A helical minibinder against a Verrucomicrobiales HEAT repeat protein

The surface covered by the binder was a mostly helical face of a HEAT repeat domain-containing protein from Verrucomicrobiales, together with an adjoining loop. It presented a mixture of hydrophobic, polar and charged side chains.

Target sequence: MSLWRREASERLPELQNIIASRLVDSPMMLWIELNIKFEKLSKSQPPPIDLLRRIWRYCEWSLQHGSPEVQTAAALGFCEHLIQTPERAALLPQIMSSADYIGLRKLMEYHHSPAEVDEWSRKLWPKRIGR

Starting binder, 83 residues: MSEREKYLRRRLRFLLLLLAEVFRDQMEVDRRQARLSSSGSNSDDVKIRKEELNEEEERLKEEYDALWAIFMAVRERLKEVTK

The predicted pose of the binder on its target:
């Protein structure tokens, strides 16, 4: 079993049906399926914040410790889509830090204008006005 | 595995390679844009280079969007075949 699949199984045991699926034969297919699941989970009532947070932490692992293929898969399949819908965007403060969001800015800009990315940042992490 | 499934998996792998290439090109354009911005120059030559990079950035976005749409359509077909 590849390292990325083993890591996913350990971090995301609830999603073993996705991780072990015949459809998921590459890191890219995994991240596509995880992004689709992330979107669905974000619309749940209540959203499962712990699981969503663990998907983000697996993304961090993928970006920091994955092979170039795994890094590309996480970036293209997941990070570019963080603000894809209002429902998932609204949850980001419970899942990641403002610094995490800012670090992914260029990836989100492949699908969204810089103004849209900035507007979400201000809405999600309102700063104390002291400048 | 059916011949249809083998075909769709080959298409997905090829589309993944194309998407990865576009992604790398987008990162290179980003790096060049950052270097021009950090130069502090507003010469006509720098303005022309910035315009060229903006045009390439837009072209890459269009290419990416087209490839992504095809990729997702093929993925949906593969899901139906592997049901």
């Amino acid at each position: 079993m590849s390292l990325w699949r083993r890591e996913a199984s350990e971090r995301l045991p609830e999603l073993q049906n996705i991780i072990a699926s015949r459809l998921v034969d590459s890191p890219m297919m995994l991240w596509i399926e995880l992004n689709i699941k992330f979107e669905k989970l974000s619309k749940s009532q209540p959203p499962p914040i712990d699981l969503l947070r663990r998907i983000w932490r697996y993304c961090e692992w993928s970006l920091q410790h994955g092979s170039p293929e795994v890094q590309t898969a996480a970036a293209l399949g997941f990070c570019e889509h963080l603000i894809q819908t209002p429902e998932r965007a609204a949850l980001l403060p419970q899942i990641m830090s403002s610094a995490d969001y800012i670090g992914l800015r260029k990836l989100m800009e492949y699908h969204h204008s810089p103004a849209e990315v900035d507007e979400w940042s201000r809405k999600l992490w309102p700063k104390r006005i002291g400048r | 595995m059916s011949e249809r499934e083998k075909y769709l998996r080959r298409r997905l792998r090829f589309l993944l390679l194309l998407l990865a290439e576009v992604f790398r090109d987008q990162m290179e354009v980003d790096r060049r844009q950052a270097r021009l911005s950090s130069s502090g120059s507003n010469s006509d030559d720098v303005k022309i280079r910035k315009e060229e990079l903006n045009e390439e950035e837009e072209r890459l976005k269009e290419e990416y969007d087209a490839l992504w749409a095809i990729f997702m359509a093929v993925r949906e077909r593969l899901k139906e075949v592997t049901k």

Every structure and effect on binding here was computed, so each is a plausible estimate rather than a measurement. Each step made one or more swaps in the baseline, meaning the best design up to that point.

1. Q26Y, in the binder's first helix, ranked far better than the start. The starting design had no reliable placement on the target, whereas the variant settled with its new ring against target Tyr110. An aromatic partner for that tyrosine probably helped fix the orientation, and this design became the baseline.

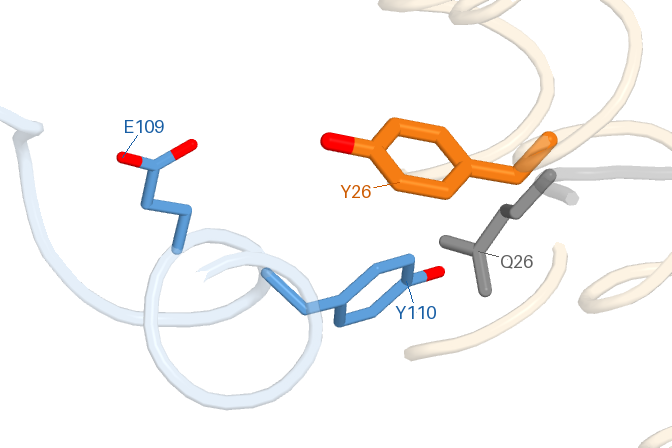
Q26Y, with the old side chain in gray, the new one in orange, and target Glu109 and Tyr110 in blue. The close-ups each come from a single predicted structure, whose polar contacts are dashed; the description keeps to bonds found in a majority of the models.

2. Y26F, Y64L and L78A together scored far below the baseline and were dropped. Binder Tyr26 had rested on target Tyr110. In the second helix, Tyr64 had touched target Leu76 and Tyr110 and hydrogen-bonded to Glu80, while Leu78 had met target Leu23. The variant could not be placed with confidence, and no single swap could be blamed.

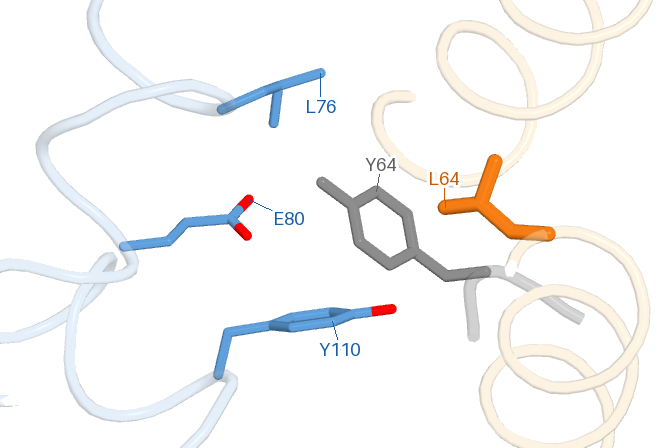
Y64L laid onto the earlier design's pose, near target Leu76, Glu80 and Tyr110.

3. F23V was predicted to impair binding severely. From the first helix, Phe23 had reached target Leu76, Leu107 and Tyr110, and with valine the docking became uncertain. Short, branched valine presumably could neither span that patch nor offer a polar contact in exchange.

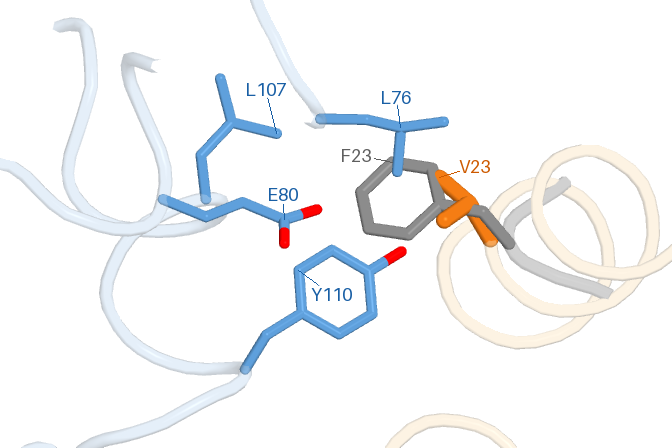
F23V with target Leu76, Glu80, Leu107 and Tyr110.

4. D30M, further along the same helix, ranked far worse. Asp30 had formed a salt bridge with target Lys106, while methionine only grazed target Glu109. Binder Met27 gained a contact with that lysine, but apparently this was a poor substitute for the charge pair.

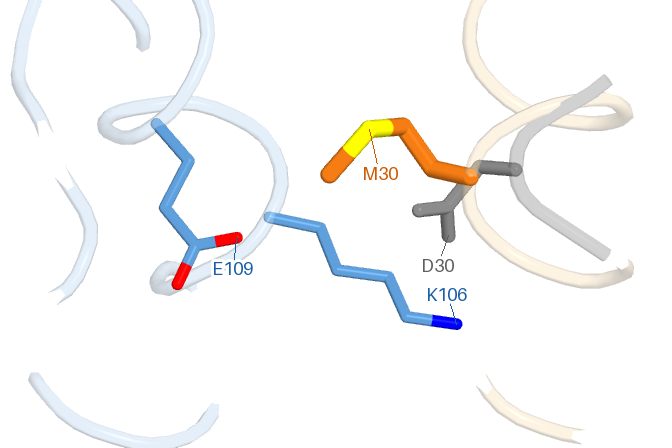
D30M beside target Lys106 and Glu109.

5. E5G was expected to hurt badly. Glu5, early in the first helix, had made a salt bridge to target Arg22, and the variant had no dependable binding mode. Glycine removed the charge but also tends to destabilize helices, so the lost bridge was not necessarily the cause.

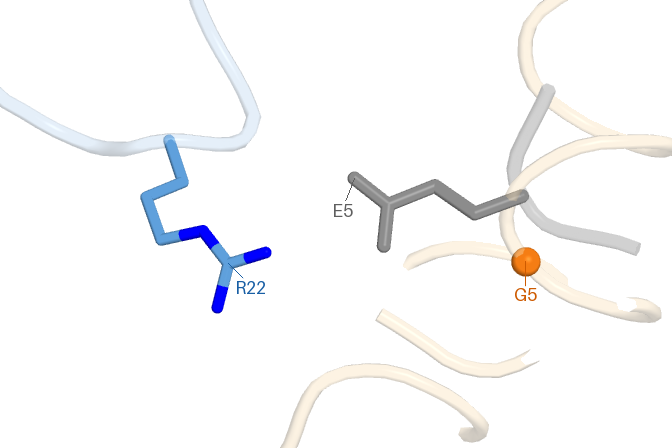
E5G with target Arg22.

6. Y64F scored far below the baseline. Phenylalanine kept the ring that had lain against target Leu76 and Tyr110 but lacked the hydroxyl that bonded to Glu80, and the binder's position became uncertain. So small a chemical change pointed to that hydrogen bond as important, perhaps because a partly covered carboxylate needs a polar partner.

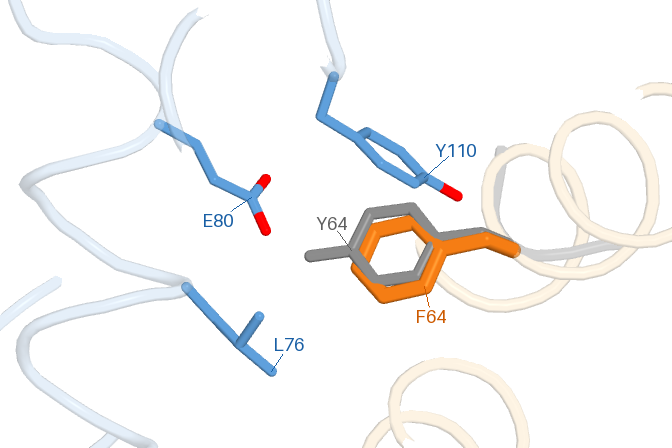
Y64F laid onto the earlier design's pose, with target Leu76, Glu80 and Tyr110.

7. With K61M, in the second helix, the design ranked worse. Lys61 had lain against target Tyr110, which methionine hardly reached, and a new contact between binder Met27 and target Lys106 did not compensate. Lysine's long stem and charged tip may have suited the edge of the interface better. The baseline still carried only Q26Y.

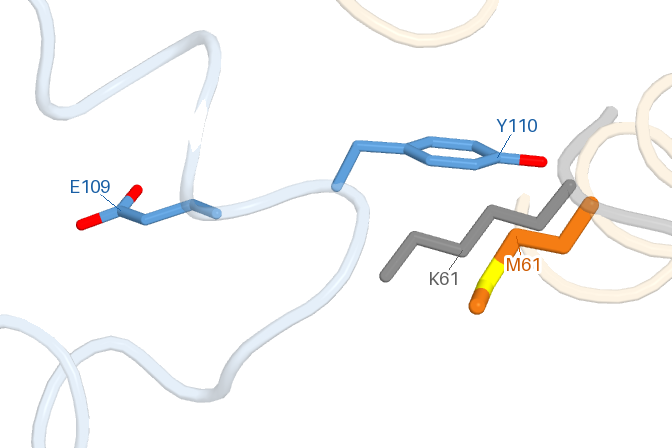
K61M near target Glu109 and Tyr110.

8. T82L, at the end of the second helix, was predicted to improve binding. Threonine had touched only target Arg22, while leucine kept that contact and also reached Leu23. The larger nonpolar side chain probably covered this loop more fully, and the swap was kept.

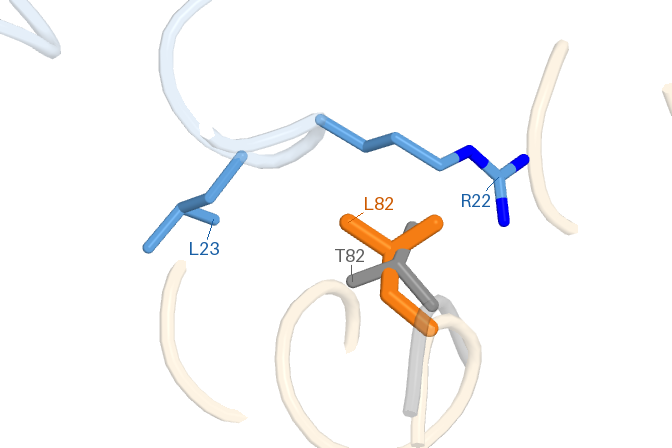
T82L with target Arg22 and Leu23.

9. F71Y ranked level with the new baseline and was not adopted. Phe71, in the second helix, had sat against target Met29 and Ile32. Tyrosine held both and added Met28, so either ring seemed acceptable, with no evident benefit from the extra contact.

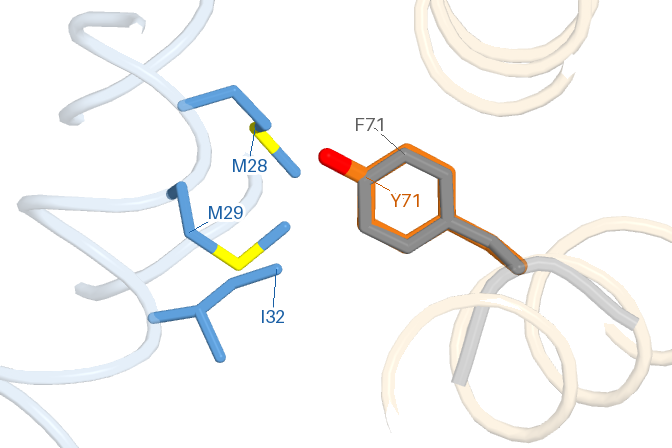
F71Y beside target Met28, Met29 and Ile32.

10. L16E, in the first helix, scored above the baseline and was carried forward. Glutamate preserved leucine's contact with target Met28 and added a hydrogen bond to Ser26. Elsewhere, binder Phe23 gained a contact with target Ala75, and binder Trp68 with target Leu76. These gains apparently outweighed the like charge of nearby target Glu69.

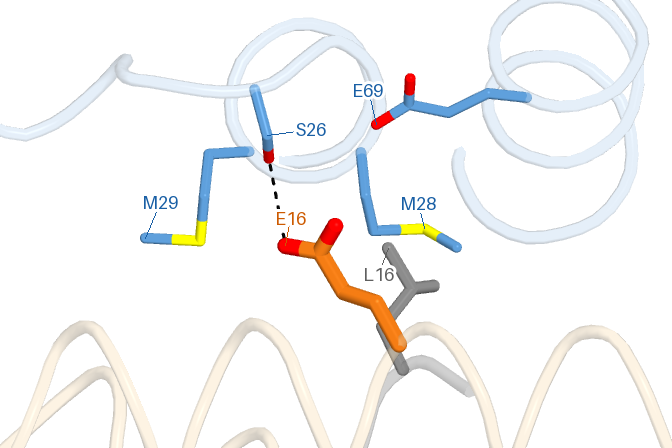
L16E with target Ser26, Met28, Met29 and Glu69.

11. The combination of L12R, L19M and R75K ranked far worse. Where Leu12 had skimmed target Met29, arginine lay against it, paired with Asp25 and bonded to the Leu23 backbone. Binder Met19, like the leucine before it, scarcely met target Leu76, and Lys75 kept arginine's contacts with target Met29, Ile32 and Glu33. However, binder Tyr64 lost its bond to target Glu80, and Trp68 left target Leu76. Those indirect losses may have explained the result, though which swap caused them was unclear.

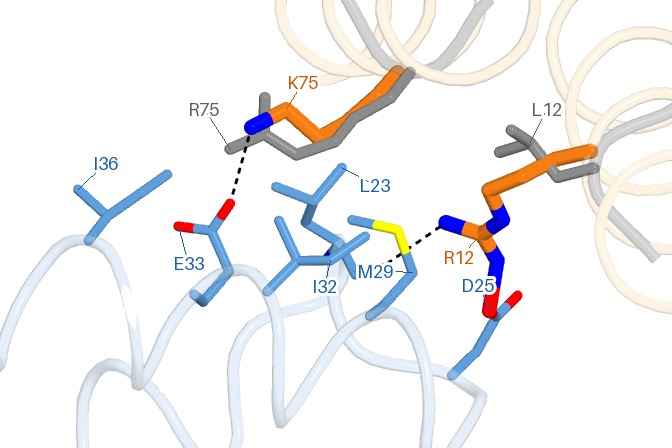
R75K and L12R with target Leu23, Asp25, Met29, Ile32 and Glu33.

12. R75S was predicted to impair binding greatly. Arg75, in the second helix, had laid its stem across target Met29 and Ile32 and formed a salt bridge with Glu33. Serine retained only the Met29 contact. Binder Lys79 took over the pairing with Glu33, which suggested that a nearby charge alone could not replace the long side chain.

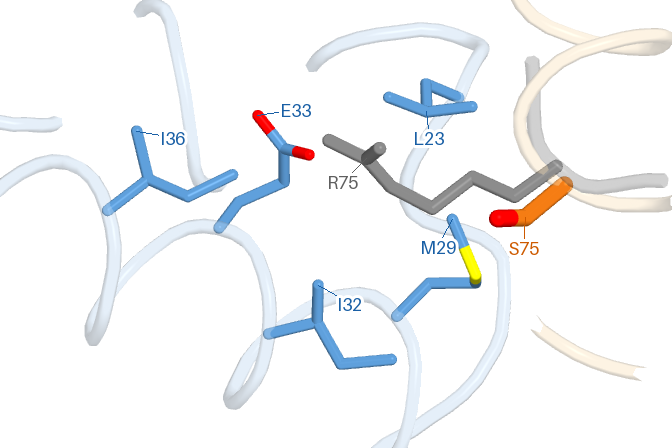
R75S near target Met29, Ile32 and Glu33.

13. R75Q also ranked worse, though by a smaller margin. Glutamine touched target Met29 and hydrogen-bonded to Glu33, which again paired with binder Lys79, but it missed target Ile32. The milder penalty was consistent with partial recovery of arginine's reach and polarity, and Arg75 stayed.

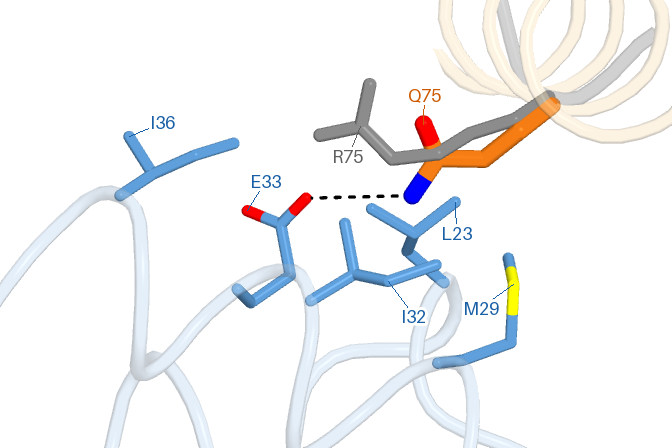
R75Q near target Met29, Ile32 and Glu33.

14. L19Q, F23N and Y64H were together expected to help, and all entered the baseline. Gln19 remained peripheral, brushing target Met28 as well as Leu76. Asn23 gave up phenylalanine's contacts with target Ala75 and Leu107, kept Leu76 and hydrogen-bonded to Tyr110, which valine's side chain could not have done. His64 preserved tyrosine's contacts, including the bond to target Glu80. Further away, binder Arg9 came against target Asp25, and binder Arg13 paired with Asp25 and bonded to target Ser26. The richer polar network was a plausible cause, but the credit belonged to the set.

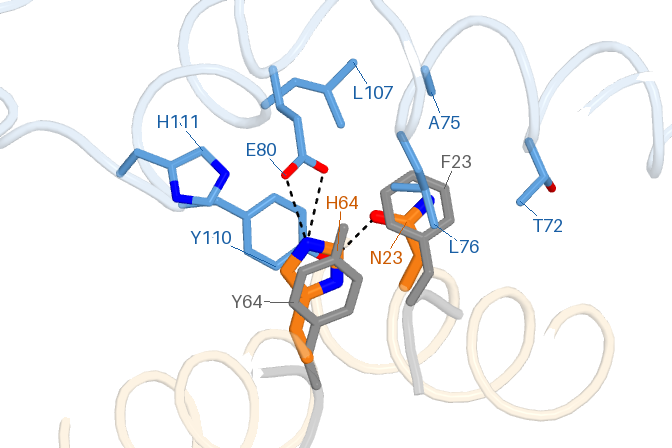
Y64H and F23N with target Ala75, Leu76, Glu80, Leu107 and Tyr110.

15. L12Y, R13E and E57Y scored far below that baseline, leaving no trustworthy placement. Leu12 had contacted target Met29, Arg13 had engaged target Asp25 and Ser26, and Glu57 had formed a salt bridge with target Lys106, despite lying near Glu109. Reversing a charge beside Asp25, removing the lysine's partner or crowding Met29 could each have contributed.

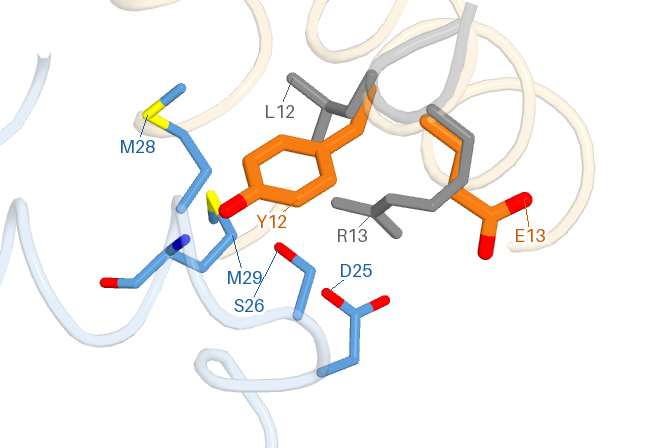
R13E and L12Y laid onto the earlier design's pose, with target Asp25, Ser26, Met28 and Met29.

16. D65W, in the second helix, left the ranking essentially unchanged and was not kept. Aspartate and tryptophan both merely brushed target His111, although binder His64 now nestled against target Glu80. The position seemed too peripheral for extra bulk to matter.

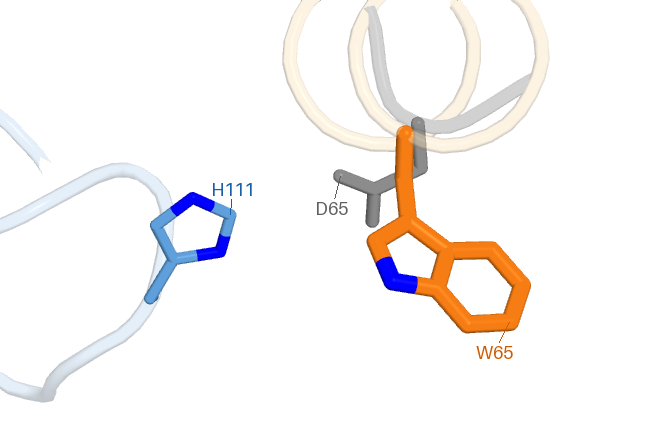
D65W with target His111.

17. V22I, in the first helix, was expected neither to help nor to hurt. Both side chains only skimmed target Tyr110, so one more carbon apparently added little. The closer fit of binder His64 to target Glu80 recurred, and Val22 was retained.

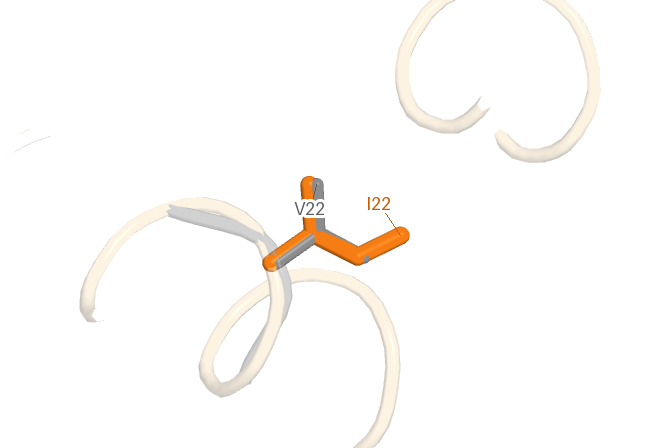
V22I, with no target residue close enough to be drawn.

18. E5M, D65N and F71Y together scored on a par with the baseline and were set aside. Met5 exchanged the salt bridge to target Arg22 for a glancing contact, and Asn65 brushed target Tyr110 as well as His111. Tyr71 covered target Met28, Met29 and Ile32, as Phe71 by now did, and binder His64 again leaned on target Glu80. The bridge from position 5 therefore looked dispensable, at least in this combination.

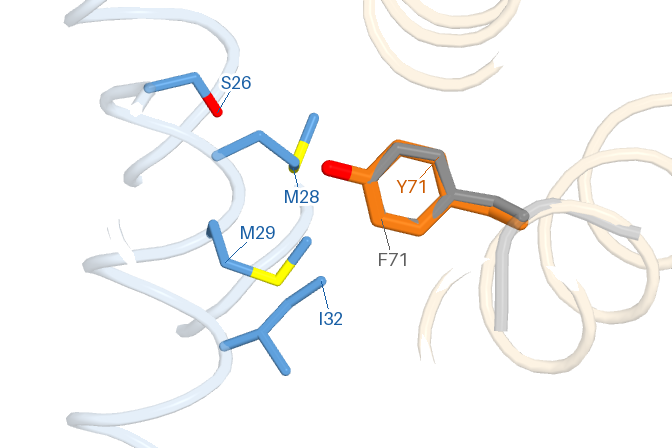
F71Y with target Ser26, Met28, Met29 and Ile32.

The best design overall came from step 14 and carried L16E, L19Q, F23N, Q26Y, Y64H and T82L. It ranked far better than the start, and its interface was predicted with confidence.

Final binder: MSEREKYLRRRLRFLELLQAEVNRDYMEVDRRQARLSSSGSNSDDVKIRKEELNEEEERLKEEHDALWAIFMAVRERLKEVLK

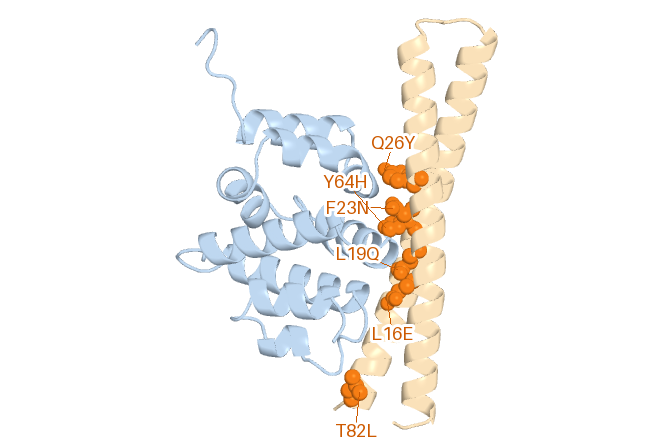
The final complex, with the target in pale blue, the binder in pale orange and the side chains that differ from the start as orange spheres.

Around target Leu76 and Tyr110, the predictions favored side chains that combined packing with hydrogen bonding. These were tyrosine at binder position 26, tyrosine or histidine at 64 to bond with target Glu80, and at 23 either phenylalanine or, with its companion swaps, asparagine. Beside them, binder Lys61 was preferred to methionine, and the binder's acids at 30 and 57 paired with target Lys106.

Around target Met29 and Ile32, the favored binder had an aromatic ring at 71 and an arginine at 75 reaching target Glu33, supported by its own Leu12, Trp68 and Met72. It met target Asp25 and Ser26 with Arg9, Arg13 and Glu16, and covered target Leu23 with leucines at 78 and 82.

The predictions argued against removing the hydrogen-bonding group at binder position 64 or the acid at 30, shortening Arg75, and placing valine at 23 or glycine at 5. Added bulk at the peripheral positions 22 and 65 brought no predicted gain.